Editing a minibinder against a Nif3-like protein

The target is the Nif3-like dinuclear metal center hexameric protein from Mycoplasmopsis pullorum.

Target sequence: MQIKKITDYLLNKYPLSNAEIWDPTGWAIKFRLSEKLTGVMIAIDLTKEVLEKAIELNCNLIITHHPFLFEKTRELELLKAPYKKEMIQIIREKRINVIGFHTNYDNDAYGTSYQIARYLGMENNVTYKDFGYPVSVSYNIKFNAVIHK

Starting binder: HLKIVIATPEGSIVIRGIGSREERAETLQEFYEKFFKKDGPASEALFKLFRAAFEALRKADDDDKEDERILELISDAIRAMNTMEFLPEEAKDG

Computed backbone of the complex, before any changes:
């Protein structure tokens, strides 16, 4: 299976157009997507530890929730997060593809708010805004106390 | 063979389409006991997704249907991981 097949499937499921305007979600680092997928690493954040594990397990695709690169330029990114310089060098040498699914995932109809509600048995309390996108979940007083703790 | 790796705060979970049904079931049980608390609500949700993922991989012995099931497994793994991030942590008292 090609890397492109997985990333196209996920981008069709969680379109970048669903993301907040401020959100640098999507591709952080991209190489040849026609290459065969050898392994996929799924993580909240691309940390040094996650990268090391991805290399050990021969993963050529890393999927994160939080964008790996937040800033408009590489220079500003490395000023704020200098430890990423070495990581980016290694990612490029190993030709590892890195893509984020952040607010485009969270804003999906079955995204983060819905999954939290489903887990707590409250999926019928999900409130949709603007053409079916979930933006809030209504909670009773007992549930709100648990969430805020 | 394709590997799906889920990084958690307590370690990495490696899902492989290698081994017999029994070996994969034992592997899933060991990962559950090692990385997920038995009574944790987030652990239960993640365990159910892992069980579904293992069953999908077992059924993916067919050619073209294998790809579709793997794509759904990756999507479900992303969903489970993101859900676990936002659920309350249940701390055991000392």
């Amino acid at each position: 299976m090609q890397i492109k097949k997985i990333t196209d499937y996920l981008l069709n499921k969680y379109p970048l157009s669903n993301a907040e305007i401020w959100d640098p979600t999507g591709w952080a680092i991209k190489f040849r997507l026609s290459e065969k997928l050898t392994g996929v690493m799924i993580a909240i954040d691309l940390t040094k530890e996650v990268l090391e594990k991805a290399i050990e397990l021969n993963c050529n695709l890393i999927i994160t929730h939080h964008p790996f690169l937040f800033e408009k330029t590489r220079e500003l990114e490395l000023l704020k997060a200098p430890y990423k310089k070495e990581m980016i060098q290694i990612i490029r040498e190993k030709r590892i593809n890195v893509i984020g699914f952040h607010t485009n995932y969270d804003n999906d109809a079955y995204g983060t708010s819905y999954q939290i509600a489903r887990y707590l048995g409250m999926e019928n309390n999900v409130t949709y805004k603007d053409f079916g996108y979930p933006v809030s979940v209504s909670y009773n007083i007992k549930f709100n106390a648990v969430i805020h703790k | 063979h394709l590997k799906i790796v889920i990084a958690t705060p307590e370690g990495s979970i490696v899902i492989r389409g290698i081994g017999s049904r029994e070996e994969r079931a034992e592997t899933l049980q060991e990962f559950y006991e090692k990385f997920f608390k038995k009574d944790g609500p987030a652990s239960e949700a993640l365990f159910k997704l892992f069980r579904a993922a293992f069953e999908a991989l077992r059924k993916a012995d067919d050619d073209d249907k294998e790809d579709e099931r793997i794509l759904e497994l990756i999507s479900d793994a992303i969903r489970a991981m993101n859900t676990m991030e936002f659920l309350p942590e249940e701390a055991k008292d000392g």

All structures and binding effects described here were computed, not measured.

Trial 1 changed binder leucine 2 to arginine, valine 5 to tyrosine, isoleucine 6 to proline and arginine 79 to tyrosine. The first three had touched target Leu37 and the Val40–Ile42 strand, while Arg79 lay against target Gln115. Predicted affinity decreased, and the starting design remained the current lead. No reliable pose emerged. Proline may have disrupted the binder's first strand, but no edit was isolated.

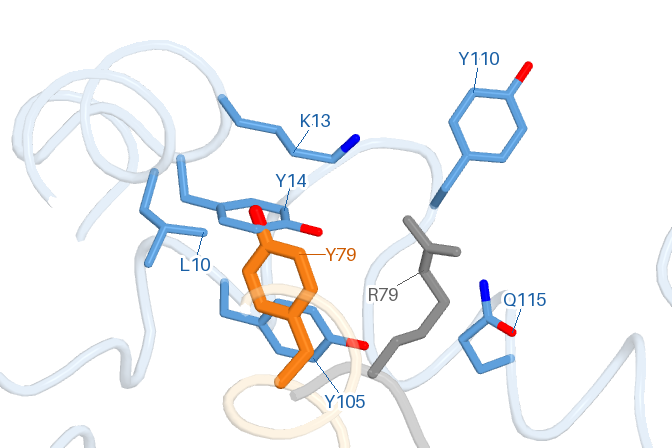
Arginine 79 to tyrosine, overlaid on the earlier pose near target Lys13 and Gln115, with the old side chain gray, the new one orange and target residues blue. The close-ups each come from a single predicted structure, whose polar contacts are dashed; some don't hold up in repeat predictions, and the text doesn't count them.

Trial 2 changed aspartate 67 to glutamate in the binder's third helix, where aspartate touched target Met1 and formed a salt bridge with Lys5. Predicted affinity increased, making this the current lead. Glutamate kept both partners, while some contacts with target Ile116 and Tyr119 disappeared elsewhere. The contacts did not explain the gain.

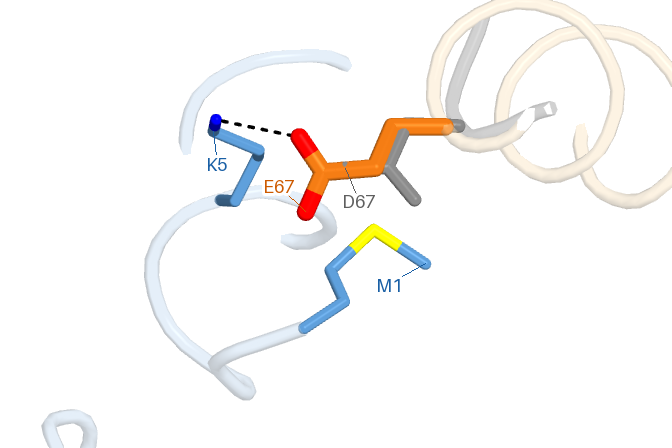
Aspartate 67 to glutamate, beside target Met1 and Lys5.

Trial 3 changed leucine 2 to phenylalanine, alanine 7 to glutamine and proline 88 to leucine. Leu2 had touched target Leu37, Ala7 met target Ile42 and Ala43, and Pro88 had no lasting contact. The set was predicted to be advantageous and was kept. Phe2 added target Met1 and Thr38, while Gln7 reached target Met41, Val50 and Lys53. Broader coverage at both ends of the strand may have helped.

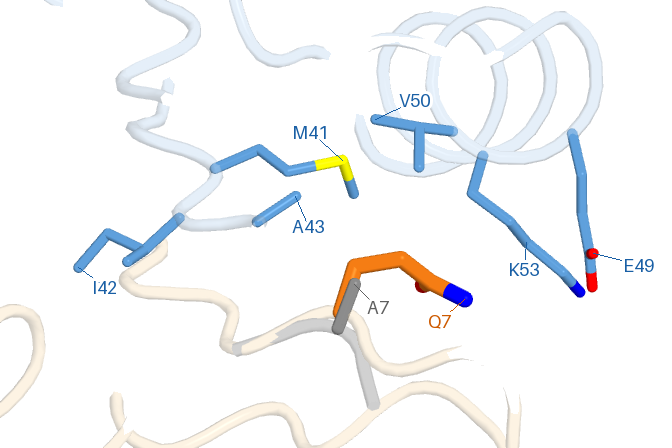
Alanine 7 to glutamine, near target Met41, Val50 and Lys53.

Trial 4 changed isoleucine 74 to phenylalanine, at a third-helix position resting on target Ile6 and Val40. This was expected to hurt and was dropped. The ring also reached target Leu37, but the pose shifted, separating binder Ile4 from target Val40 and binder Gln7 from target Lys53. The ring was probably too bulky for the space.

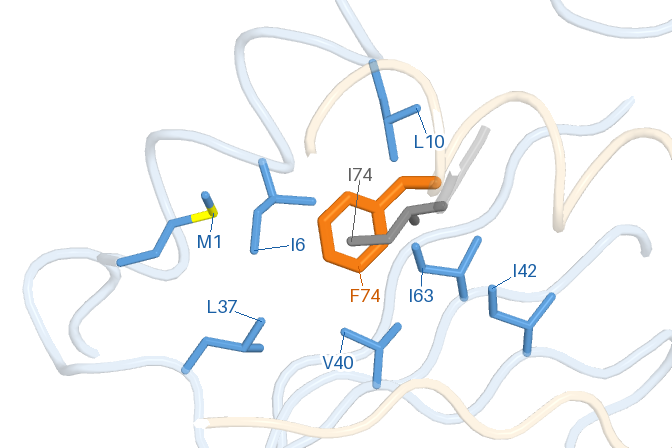
Isoleucine 74 to phenylalanine, among target Ile6, Leu37 and Val40.

Trial 5 changed alanine 45 to valine in the second helix, where alanine had no consistent target contact. The edit was predicted to be tolerated, with little change, and the current lead stood. Valine found no partner either, which may explain the result, although the pose moved and binder Gln7 left target Met41 and Lys53.

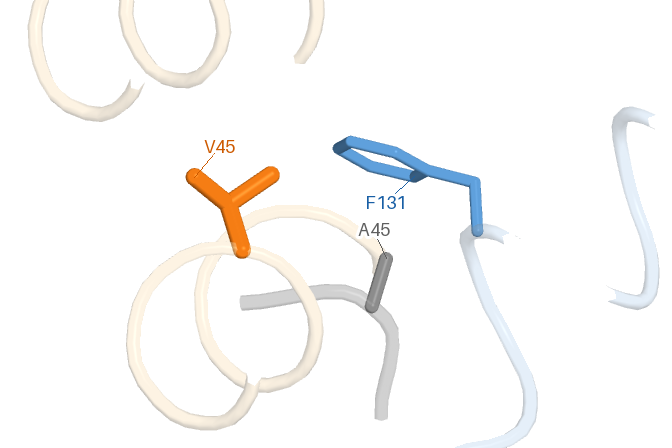
Alanine 45 to valine, with target Phe131 and the old binder overlaid on the new pose.

Trial 6 changed glutamate 66 to serine, serine 75 to glutamate and glutamate 85 to aspartate. Glu66 had no regular partner, Ser75 touched target Lys13 and hydrogen-bonded to Tyr14, and Glu85 rested on target Ile44. The variant was a better predicted binder and became the current lead. Glu75 formed a salt bridge with target Lys13 and hydrogen bonds with Tyr9 and Tyr14, while Asp85 kept its contact. A carboxylate suits a lysine flanked by hydroxyl groups, making Glu75 a plausible but unproven contributor.

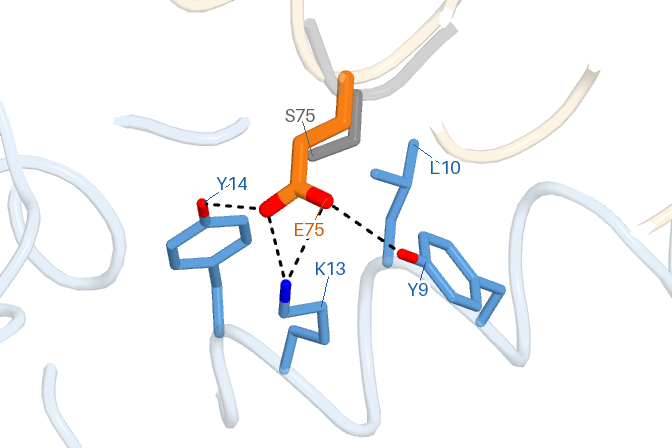
Serine 75 to glutamate, beside target Tyr9, Lys13 and Tyr14.

Trial 7 changed lysine 3 to asparagine, glutamine 7 to glutamate and glutamate 67 to aspartate. Lys3 had contacted target Val40 and Leu57, Gln7 lay against target Met41, Val50 and Lys53, and Glu67 paired with target Lys5. Predicted affinity decreased, so none was kept. Glu7 gained a salt bridge with target Lys53 but lost Met41, Asn3 stopped packing against target Leu57, and the pose shifted. Lost packing may have outweighed the new charge pair.

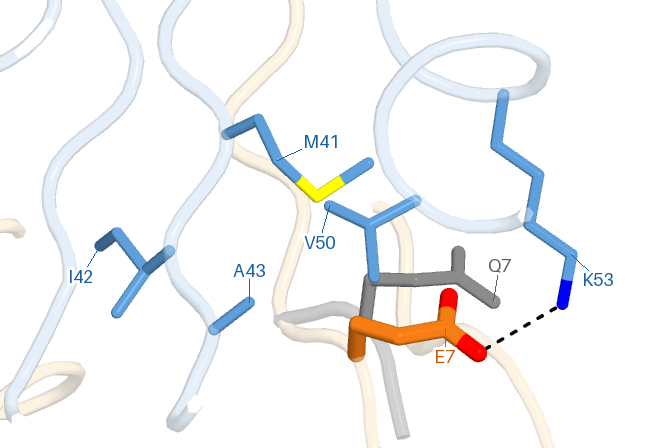
Glutamine 7 to glutamate, near target Met41, Val50 and Lys53.

Trial 8 changed lysine 3 to valine, alanine 42 to glutamate, leucine 49 to glutamine and arginine 79 to methionine. Beforehand, these respectively touched target Leu57, Val146 (faintly), Tyr119, and Tyr105 with Gln115. The combination was predicted to be damaging and was discarded. Val3 kept its backbone bond to target Val40 but lost Leu57, and Gln49 put a polar group against target Tyr119. Either could have offset any benefit from removing Arg79's positive charge near target Lys13.

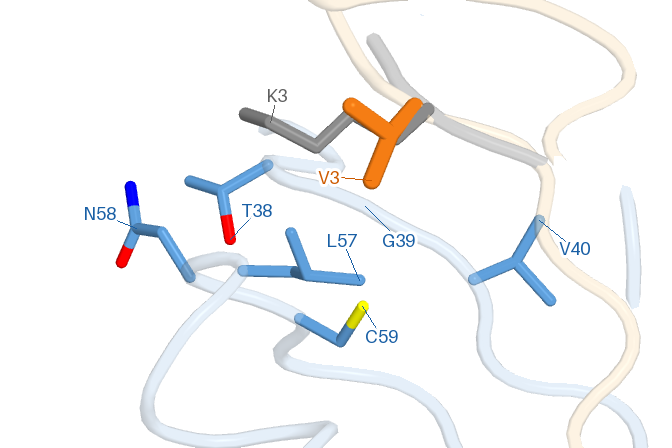
Lysine 3 to valine, near target Val40 and Leu57.

Trial 9 changed arginine 51 to aspartate, glutamate 55 to arginine, glutamate 67 to aspartate and leucine 87 to valine. The first two had no persistent contacts, Glu67 met target Met1 and Lys5, and Leu87 touched target Phe143. Together the edits were expected to help, and they entered the current lead. Asp67 kept the salt bridge and packed against target Lys5, while the other three had no stable partners. The gain had no clear explanation, especially since glutamate had beaten aspartate in trial 2.

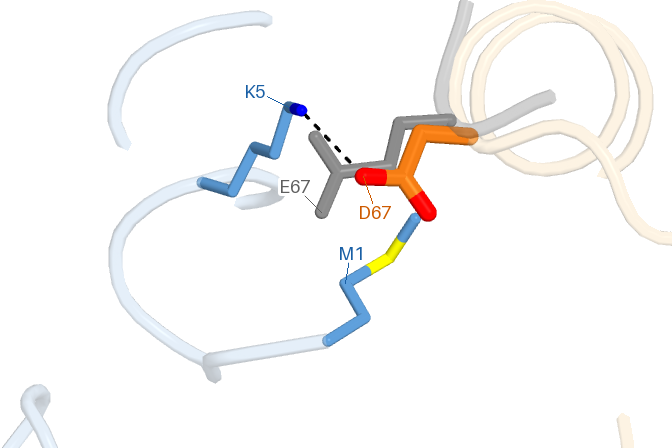
Glutamate 67 to aspartate, beside target Met1 and Lys5.

Trial 10 changed asparagine 82 to alanine, where the third helix met target His65 and Tyr105. The result was a poorer predicted binder and was set aside. Alanine touched both residues and binder Met81 gained contacts, but binder Ile78 lost target Ile42. Asparagine's larger, polar side chain may have seated the helix better.

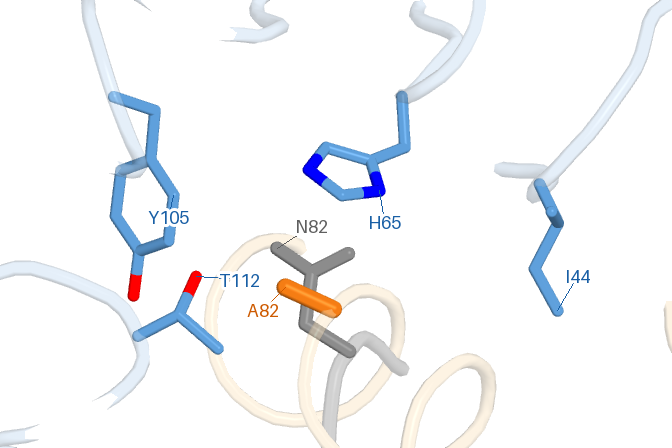
Asparagine 82 to alanine, near target His65 and Tyr105.

Trial 11 changed phenylalanine 2 to arginine, lysine 3 to glutamine, alanine 56 to leucine and arginine 79 to histidine. Phe2 had covered target Leu37 and Thr38, Lys3 lay on target Leu57, Ala56 lacked a partner, and Arg79 touched target Gln115. Predicted affinity decreased sharply, leaving the current lead in place. His79 hydrogen-bonded to target Tyr105, but Arg2 only grazed the target and Gln3 no longer packed against it. Weaker packing at the strand's start may have contributed.

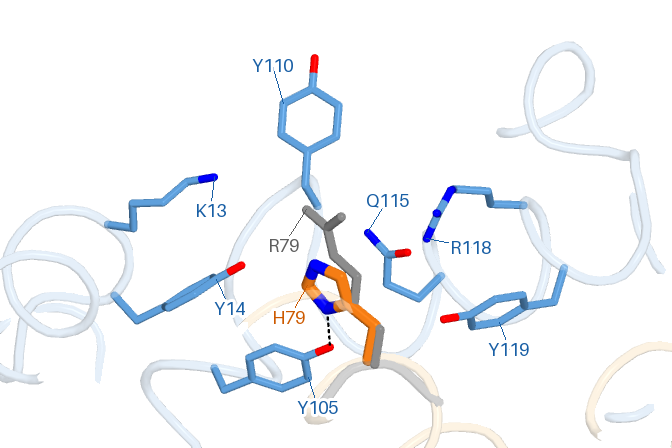
Arginine 79 to histidine, near target Tyr105, Gln115 and Tyr119.

Trial 12 changed leucine 49 to phenylalanine, aspartate 67 to proline, arginine 79 to alanine and aspartate 85 to glycine. Leu49 had nestled against target Ile116, Tyr119 and Leu120, while the others met target Lys5, Gln115 and Ile44, respectively. This set was expected to hurt greatly and was rejected. Phe49 lost its packing, Pro67 could not form the salt bridge, and Gly85 scarcely reached the target. Any of these losses could have mattered.

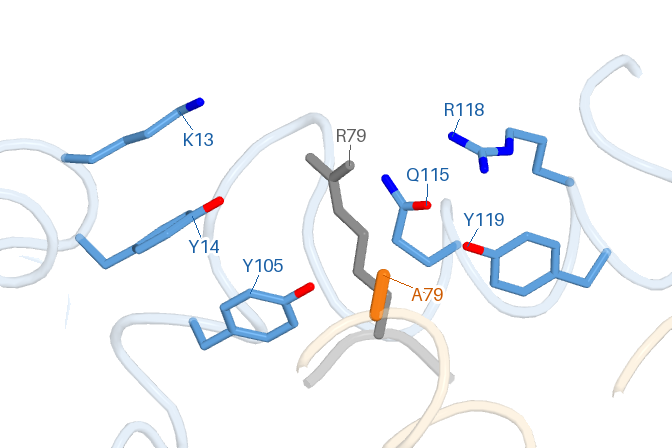
Arginine 79 to alanine, near target Gln115 and Tyr119.

Trial 13 changed isoleucine 4 to leucine, alanine 52 to methionine, alanine 77 to leucine and glutamate 90 to glutamine. Ile4 had rested on target Val40, Ala52 on target Tyr119 and Ala77 lightly on target Ile42, while Glu90 had no steady partner. The variant was a much poorer predicted binder and was not kept. Leu4 added target Ile42, but Met52 traded target Tyr119 for Arg118. The pose shifted and the second helix lost contacts, perhaps through crowding by the larger side chains.

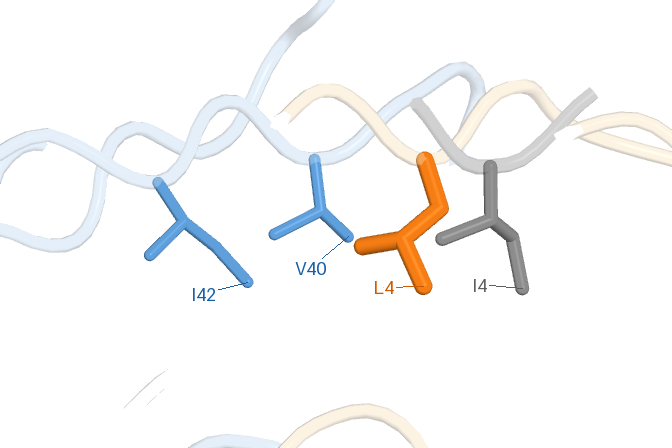
Isoleucine 4 to leucine, beside target Val40 and Ile42, with the old binder overlaid on the new pose.

Trial 14 changed valine 5 to tyrosine, serine 12 to threonine and phenylalanine 86 to aspartate. Val5 had packed against target Met41 and Leu57, Ser12 brushed target Lys53, and Phe86 lay on target Ile116. These edits were predicted to be highly damaging and were dropped. Tyr5 retained the strand pairing and added target Cys59, while Asp86 left target Ile116 for Thr112 and a salt bridge with Lys149. Placing a charge on a hydrophobic patch was a plausible cost, though Tyr5 also appeared in trial 1.

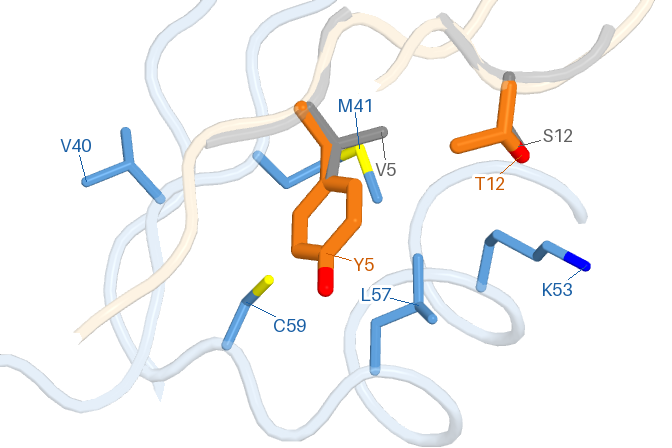
Valine 5 to tyrosine and serine 12 to threonine, near target Met41, Lys53 and Leu57.

Trial 15 changed isoleucine 15 to leucine, asparagine 82 to alanine and glycine 94 to glutamine. Only Asn82 had regular target partners, His65 and Tyr105. Predicted affinity decreased, and the current lead stayed. Binder Asp85 gained hydrogen bonds to target His65 and His66, but binder Ile78 again lost target Ile42. The resemblance to trial 10 pointed to Ala82.

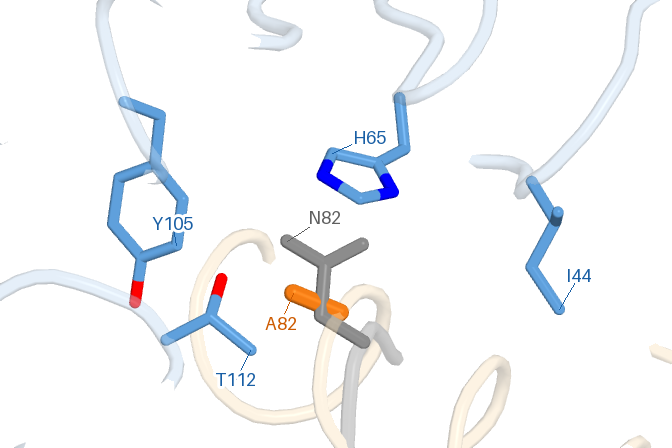
Asparagine 82 to alanine, with target Ile44, His65 and Tyr105.

The best design came from trial 9. It was a far better predicted binder than the start, with a confidently modelled interface.

Final binder: HFKIVIQTPEGSIVIRGIGSREERAETLQEFYEKFFKKDGPASEALFKLFDAAFRALRKADDDDKSDERILELIEDAIRAMNTMDFVLEEAKDG

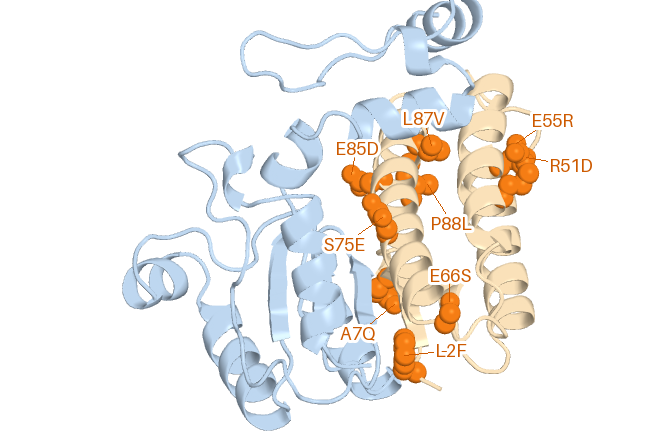
The whole final complex, with the target pale blue, the binder pale orange and side chains differing from the start as orange spheres.

The predictions favor a binder strand that pairs with target Val40 and Ile42, with Phe2, Lys3, Ile4, Val5 and Gln7 supplying packing. On the binder's third helix, they favor hydrophobic Leu71, Ile74, Ile78, Met81 and Phe86, an acid at 67 facing target Lys5, glutamate at 75 facing target Lys13, and asparagine at 82. On the second helix, they favor Leu49 and small residues at 52 and 53 against target Tyr119.

The clearest edits to avoid, each tested alone, are phenylalanine at binder position 74 and alanine at 82. Grouped edits argue more tentatively against shortening Lys3 or putting a charge at 2 or 86. Binder Arg79 sat near positive target residues, yet no set that replaced it improved predicted affinity.